The target was a PH domain-containing protein from Curtobacterium.

Target sequence: MGDHSTPLLKKVATYLADHENSGAADIIPGYAPPTSSRPSRRIEVGGRLTLTPEVIWFHAHPLNFARSDFGIPVEEIARLDDVSSGLRKKVRITLRSGIEPTFLMWGIPRFIEAVERARSAL

Starting minibinder: MTLDDVLARVFDDPNADGDLPEELETSPDGSYTAYRAFAESTSGRFRLLRLYIRNDADPATDRFTLLRAEILNQ

Every structure and every change in binding described here was predicted by computation, not observed in an experiment.

## Glu23Lys and Glu40Gly

The first mutant carried two swaps on the binder's strands, Glu23Lys and Glu40Gly. Glu23 had no lasting contact with the target, while Glu40 formed a salt bridge with the target's Arg48. Against the starting design, our first reference, the mutant was predicted to be the weaker binder, and we set it aside. It could not be placed reliably on the target. Glycine cannot make that salt bridge and tends to destabilize strands, so it was the natural suspect, but the charge reversal at 23 may also have mattered.

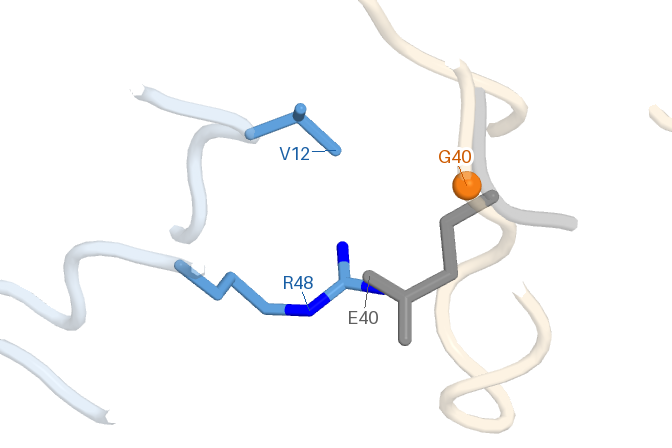
Glu40Gly near the target's Val12 and Arg48, with the old side chain in gray, the new one in orange and target residues in blue. Only one of the repeated predictions is pictured each time, with dashes for its possible hydrogen bonds; the text goes by what most predictions agree on, which may be fewer bonds.

## Arg36Phe

Next came Arg36Phe, on the binder's second strand, where the arginine had no consistent partner on the target. Incorporating it was predicted to leave affinity about the same, so the reference stood. The phenylalanine found no partner either, and a hydrophobic ring presumably earns little without a surface to cover.

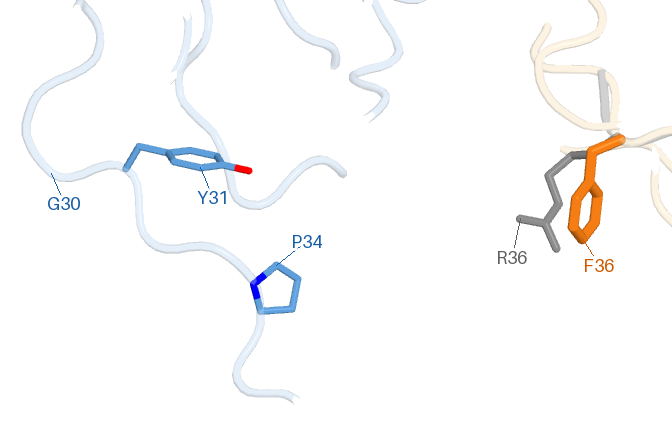
Arg36Phe with the target's Gly30, Tyr31 and Pro34.

## Phe46His

On the binder's third strand, Phe46 rested against the target's His61 and Leu63. We evaluated Phe46His, which in the model neither helped nor hurt binding, and it was not retained. Histidine kept the contact with His61 and gave up Leu63, suggesting that the leucine contact was worth little.

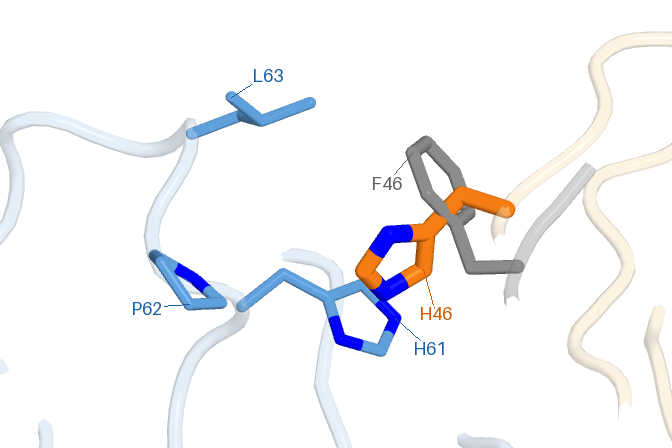
Phe46His with the target's His61, Pro62 and Leu63.

## Asp19Val

Asp19Val changed the binder's first strand. The aspartate hydrogen-bonded to the target's Thr14, including its backbone, and lay against Met105. This mutant was a keeper: it was predicted to bind better and became the reference.

Valine gave up those hydrogen bonds and nestled against the target's Leu104 as well as Met105. Burying a charge beside greasy side chains is costly, so a hydrophobic residue probably suited the spot better. Valine's branched shape also favors a strand.

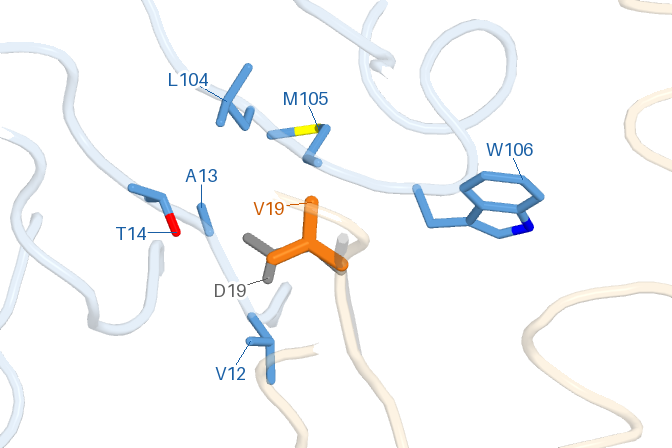
Asp19Val with the target's Val12, Thr14, Leu104, Met105 and Trp106.

## Phe38Tyr

Phe38Tyr added a hydroxyl to a ring on the binder's second strand, which lay over the target's Val12, Gly46, Gly47 and His61. Set against the reference, its computed binding was essentially indistinguishable, and we kept phenylalanine.

Tyrosine lost Gly47 but hydrogen-bonded to His61, and the binder's Glu40 picked up a contact with Val12. A surface hydrogen bond often just replaces one to water, which may be why nothing was gained.

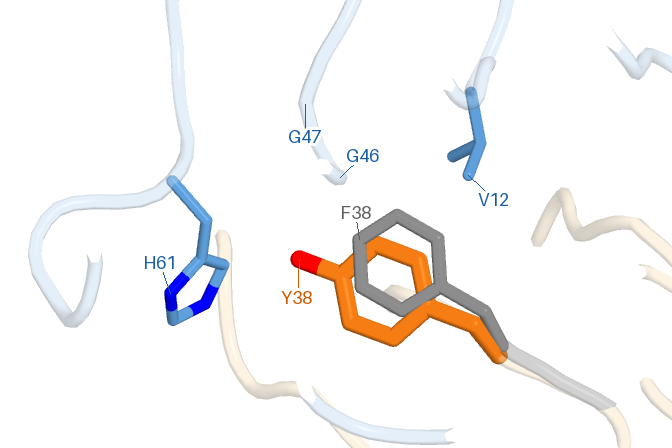
Phe38Tyr with the target's Val12, Gly46, Gly47 and His61, the old binder laid onto the new pose.

## Leu20Gln

Back on the binder's first strand, Leu20Gln replaced a leucine that pressed against the target's Leu87 and Trp106. In predicted binding, the advantage went to the reference by a wide margin. The discarded mutant had no dependable bound structure. Glutamine is close to leucine in size, so the likely trouble was a polar amide in a hydrophobic patch.

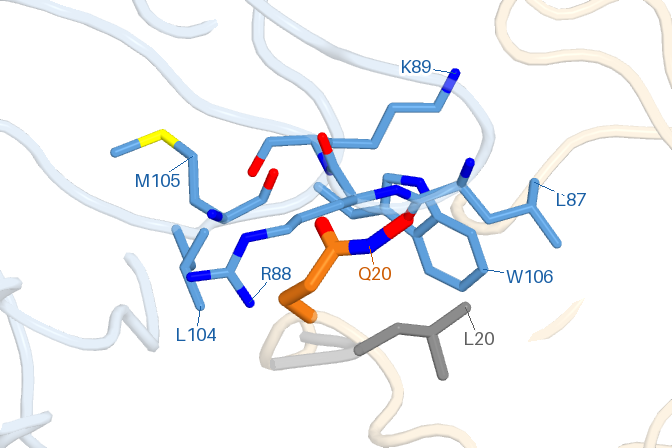
Leu20Gln with the target's Leu87, Arg88, Leu104, Met105 and Trp106.

## Asp17Glu

Asp17Glu lengthened an acidic side chain on the same strand by one carbon. Asp17 sat against the target's Lys11 and Val12, forming a salt bridge with the lysine and a hydrogen bond to the valine's backbone. The mutant was predicted to be a weaker binder than the reference and went no further.

Its position on the target was uncertain. Since the charge was unchanged, geometry was the probable cause: the shorter aspartate may have had just the reach to serve both partners.

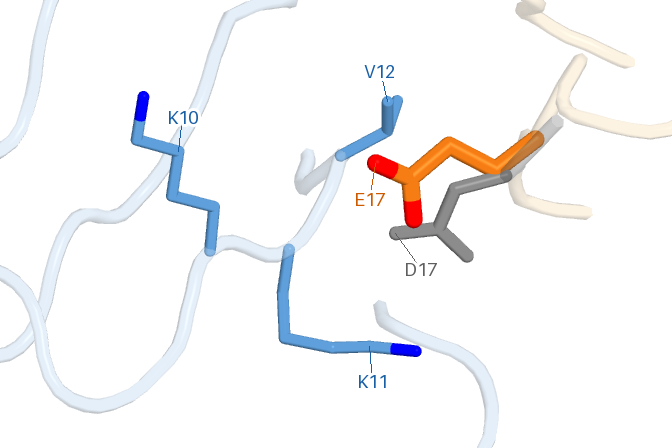
Asp17Glu with the target's Lys10, Lys11 and Val12.

## Phe38Tyr and Asp62Glu

Here Phe38Tyr came together with Asp62Glu. Phe38 still covered the target's Val12, Gly46, Gly47 and His61. Asp62, in a binder loop, paired with the target's Lys89 and leaned on Trp106. Incorporating both swaps was not expected to alter affinity appreciably, and neither was kept.

Tyr38 again lost Gly47, this time without a hydrogen bond to His61. Glu62 stayed on Trp106 but traded the salt bridge for a hydrogen bond to the backbone of the target's Gly107. The binder's Glu40 and Ala57 also met Val12 and Leu87, respectively. These exchanges may simply have balanced out.

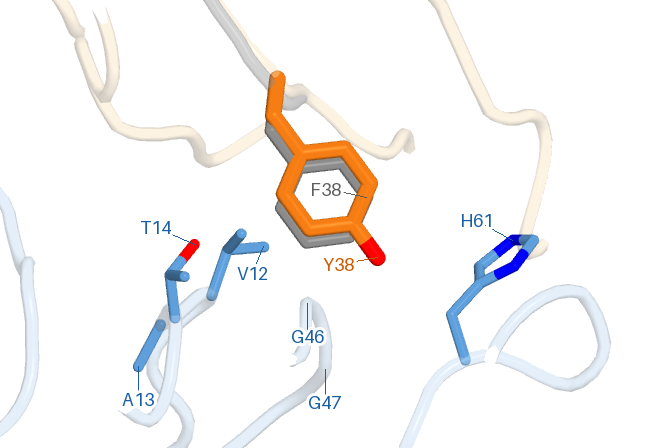
Phe38Tyr with the target's Val12, Thr14, Gly46, Gly47 and His61.

## Thr61Gly

Thr61Gly removed the side chain from a binder loop residue that had no regular contact with the target. When evaluated, it helped predicted binding, and the mutant took over as the reference.

The backbone of Gly61 now hydrogen-bonded to the target's Lys89. Threonine's branched side chain restricts the backbone, and removing it may have let the loop turn toward the lysine.

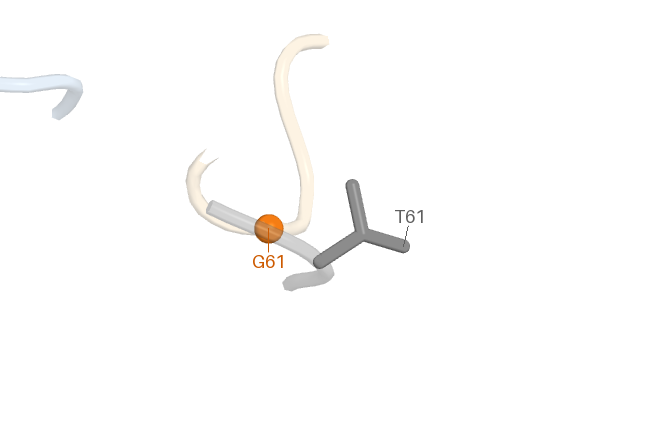
Thr61Gly, with no target residue close enough to be drawn.

## Phe38His

In this reference, the binder's Phe38 only grazed the target's Val12 and Thr14, and the next swap was Phe38His. The prediction was no real gain and no real loss, so the reference stayed.

Histidine brushed the same residues and the target's Gly46, while the binder's Asp17 settled against Lys11. With such light contact, the choice of ring apparently mattered little.

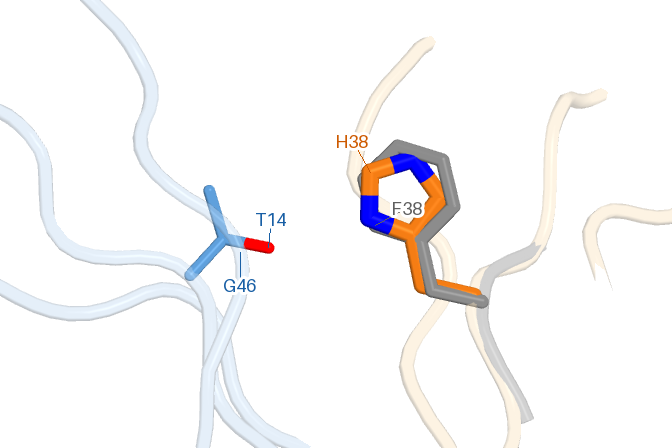
Phe38His with the target's Thr14 and Gly46.

## Asp17Glu and Tyr35Val

This mutant combined Asp17Glu with Tyr35Val. Asp17 held its salt bridge to the target's Lys11 and its packing and hydrogen bond with Val12. Tyr35, on the binder's second strand, lay against the target's Leu87. Set against the reference, the mutant's modelled binding was far inferior, and it was rejected.

No trustworthy complex emerged. Asp17Glu had already lowered predicted binding alone, and the small valine may have compounded that by falling short of Leu87. Tyr35Val was never tested separately, so its share remained unknown.

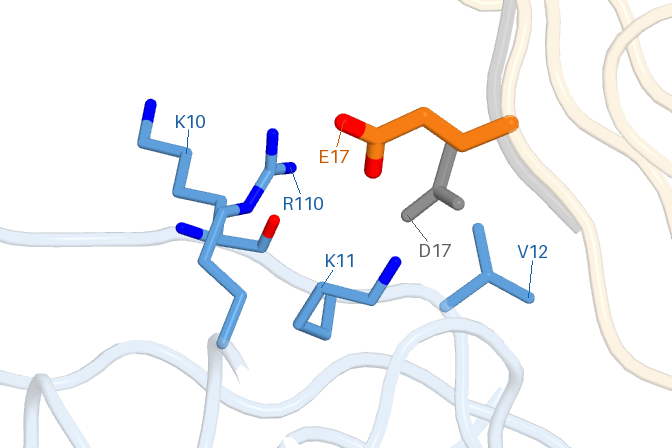
Asp17Glu with the target's Lys10, Lys11, Val12 and Arg110, the mutant laid onto the earlier design's pose.

## Phe38Glu

Phe38Glu put an acid in place of the binder's ring, which still just skimmed the target's Val12 and Thr14. In predicted binding, the advantage went to the mutant, and it became the reference.

Glutamate lightly touched Val12, Thr14 and Gly46, and the binder's Asp17 gained packing against Lys11. Histidine had done the same with no benefit, so the contacts did not explain the result. A negative charge may have suited a target face bearing Lys11 and Arg48, but Glu38 showed no salt bridge.

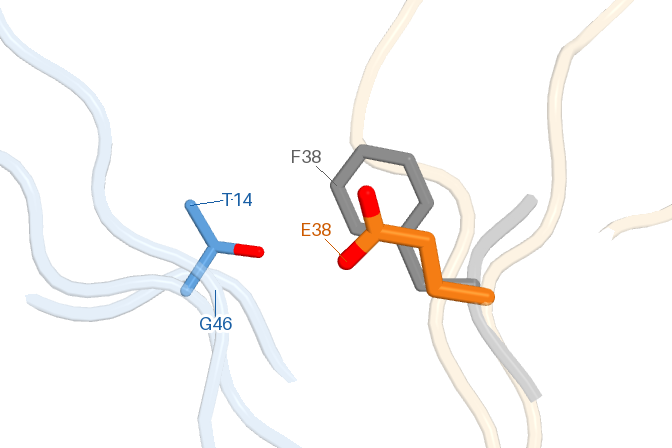
Phe38Glu with the target's Thr14 and Gly46.

## Val19Pro

Val19Pro revisited the binder's first strand, where valine was tucked against the target's Leu104 and Met105. Versus the reference, this mutant was predicted to be much the weaker binder, so valine stayed.

The model could not settle on a bound arrangement. Proline is nonpolar too, but it locks the backbone and lacks an amide hydrogen, and it probably distorted the strand at this point.

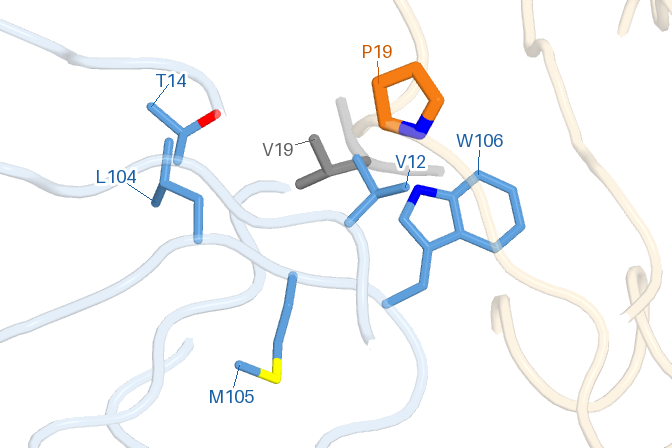
Val19Pro with the target's Val12, Thr14, Leu104, Met105 and Trp106.

## Phe46Glu and Gly61Asp

Two acids entered the binder together, through Phe46Glu and Gly61Asp. Phe46 rested on the target's His61, and the backbone of the binder's Gly61 hydrogen-bonded to Lys89. Incorporating the pair left computed affinity about where it was, and we carried neither forward.

Glu46 kept only a faint contact with His61, while Asp61 preserved the backbone bond, which therefore did not require glycine. Both positions seemed tolerant, although opposing effects could have cancelled.

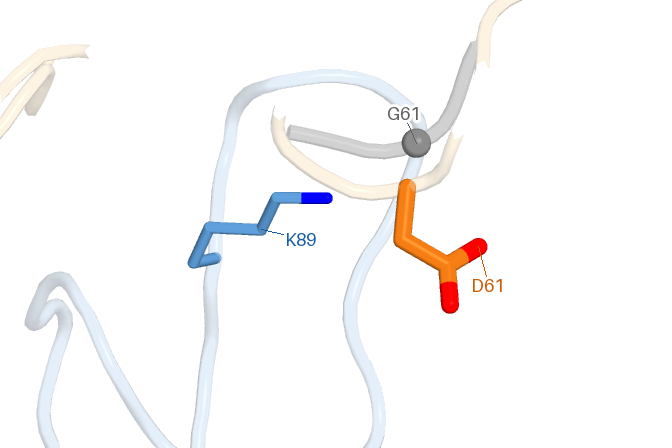
Gly61Asp with the target's Lys89.

## Leu20Gly

Leu20Gly stripped away the binder side chain that lay against the target's Leu87 and Trp106. On evaluation it hurt predicted binding badly, and the reference was unchanged.

As with glutamine, no convincing placement was found. One swap had made the position polar and the other had emptied it, and both pointed to a need for hydrophobic bulk. Glycine may also have loosened the strand.

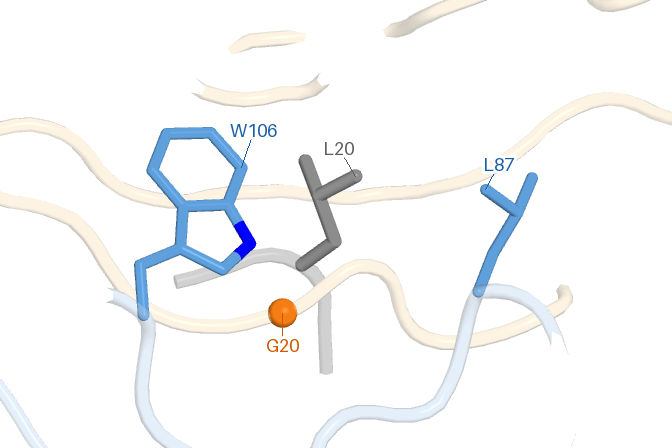
Leu20Gly with the target's Leu87 and Trp106.

## Pro21Thr and Ala69Val

Pro21Thr was paired with Ala69Val. Pro21, on the binder's first strand, hydrogen-bonded through its backbone to the target's Arg88. Ala69, on the fourth strand, had no sustained target contact. The mutant was one to keep, with better predicted binding, and both swaps entered the reference.

Thr21 retained the bond to Arg88 and added packing against the target's Leu104, while Val69 still had no steady partner. The new contact offered a plausible explanation, but both new residues favor strands and could have steadied the fold, so neither could take the credit alone.

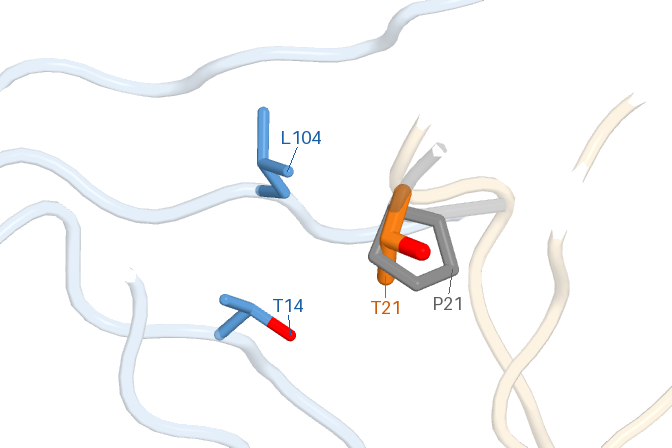
Pro21Thr with the target's Thr14 and Leu104.

## Ala60Gly

Ala60Gly trimmed a binder loop residue with no persistent target contact. Set against the reference, its predicted binding was much the same, and alanine stayed.

Gly60 came into slight contact with the target's Lys89, and the binder's Asp62 formed a salt bridge with that lysine. An exposed ion pair may have been worth too little to outweigh a floppier loop.

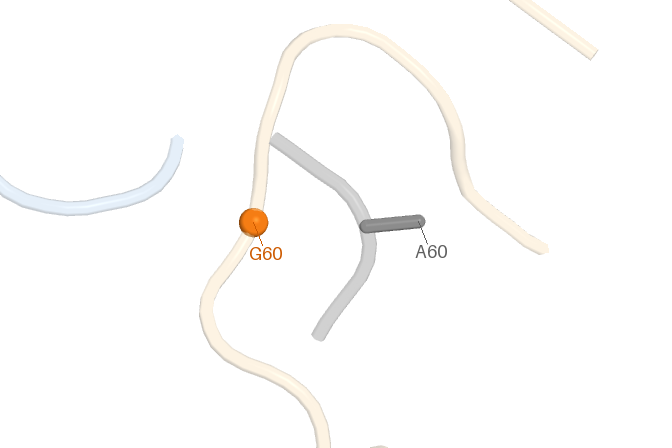
Ala60Gly, with no target residue close enough to be drawn.

## The resulting design

The best design overall carried Asp19Val, Pro21Thr, Phe38Glu, Thr61Gly and Ala69Val. It was predicted to bind far better than the starting design, with a confidently modelled interface.

Final sequence: MTLDDVLARVFDDPNADGVLTEELETSPDGSYTAYRAEAESTSGRFRLLRLYIRNDADPAGDRFTLLRVEILNQ

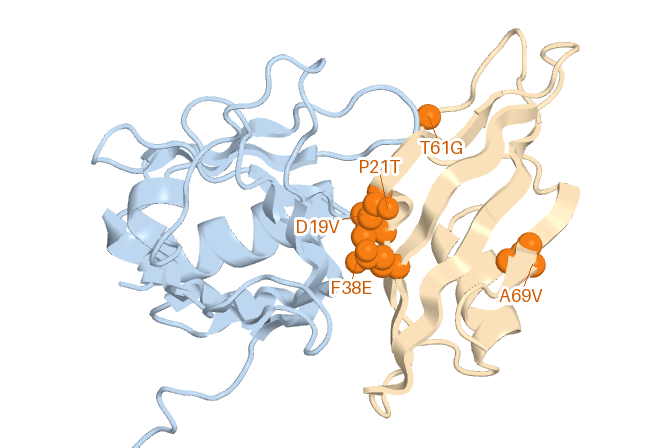
The whole final complex, with the target in pale blue, the binder in pale orange and the side chains that differ from the start as orange spheres.

So what did this target want? Above all, the predictions favored a well-fitted first strand on the binder: a short acid at 17 for the target's Lys11 and Val12, valine at 19 against Leu104 and Met105, and a bulky hydrophobe at 20 against Leu87 and Trp106. Threonine at 21, tested only alongside Val69, touched Leu104 and kept the backbone bond to Arg88.

Around that strand, the binder's Tyr35, Ile53 and Phe64 covered the target's Leu87, while Leu3, Asp62 and Phe64 met Trp106, and Glu40 paired with Arg48. These contacts looked worth preserving, though none was removed in isolation. At the edges, the predictions preferred glutamate to a ring at binder position 38 and glycine to threonine at 61, although neither showed a firm contact in the final model. Binder positions 36, 46 and 60 tolerated the swaps tried.

The predictions argued against a longer acid at 17, aspartate or especially proline at 19, and glutamine or glycine at 20. With less certainty, because those swaps came in pairs, they also discouraged shrinking Tyr35 or giving up the acid at 40.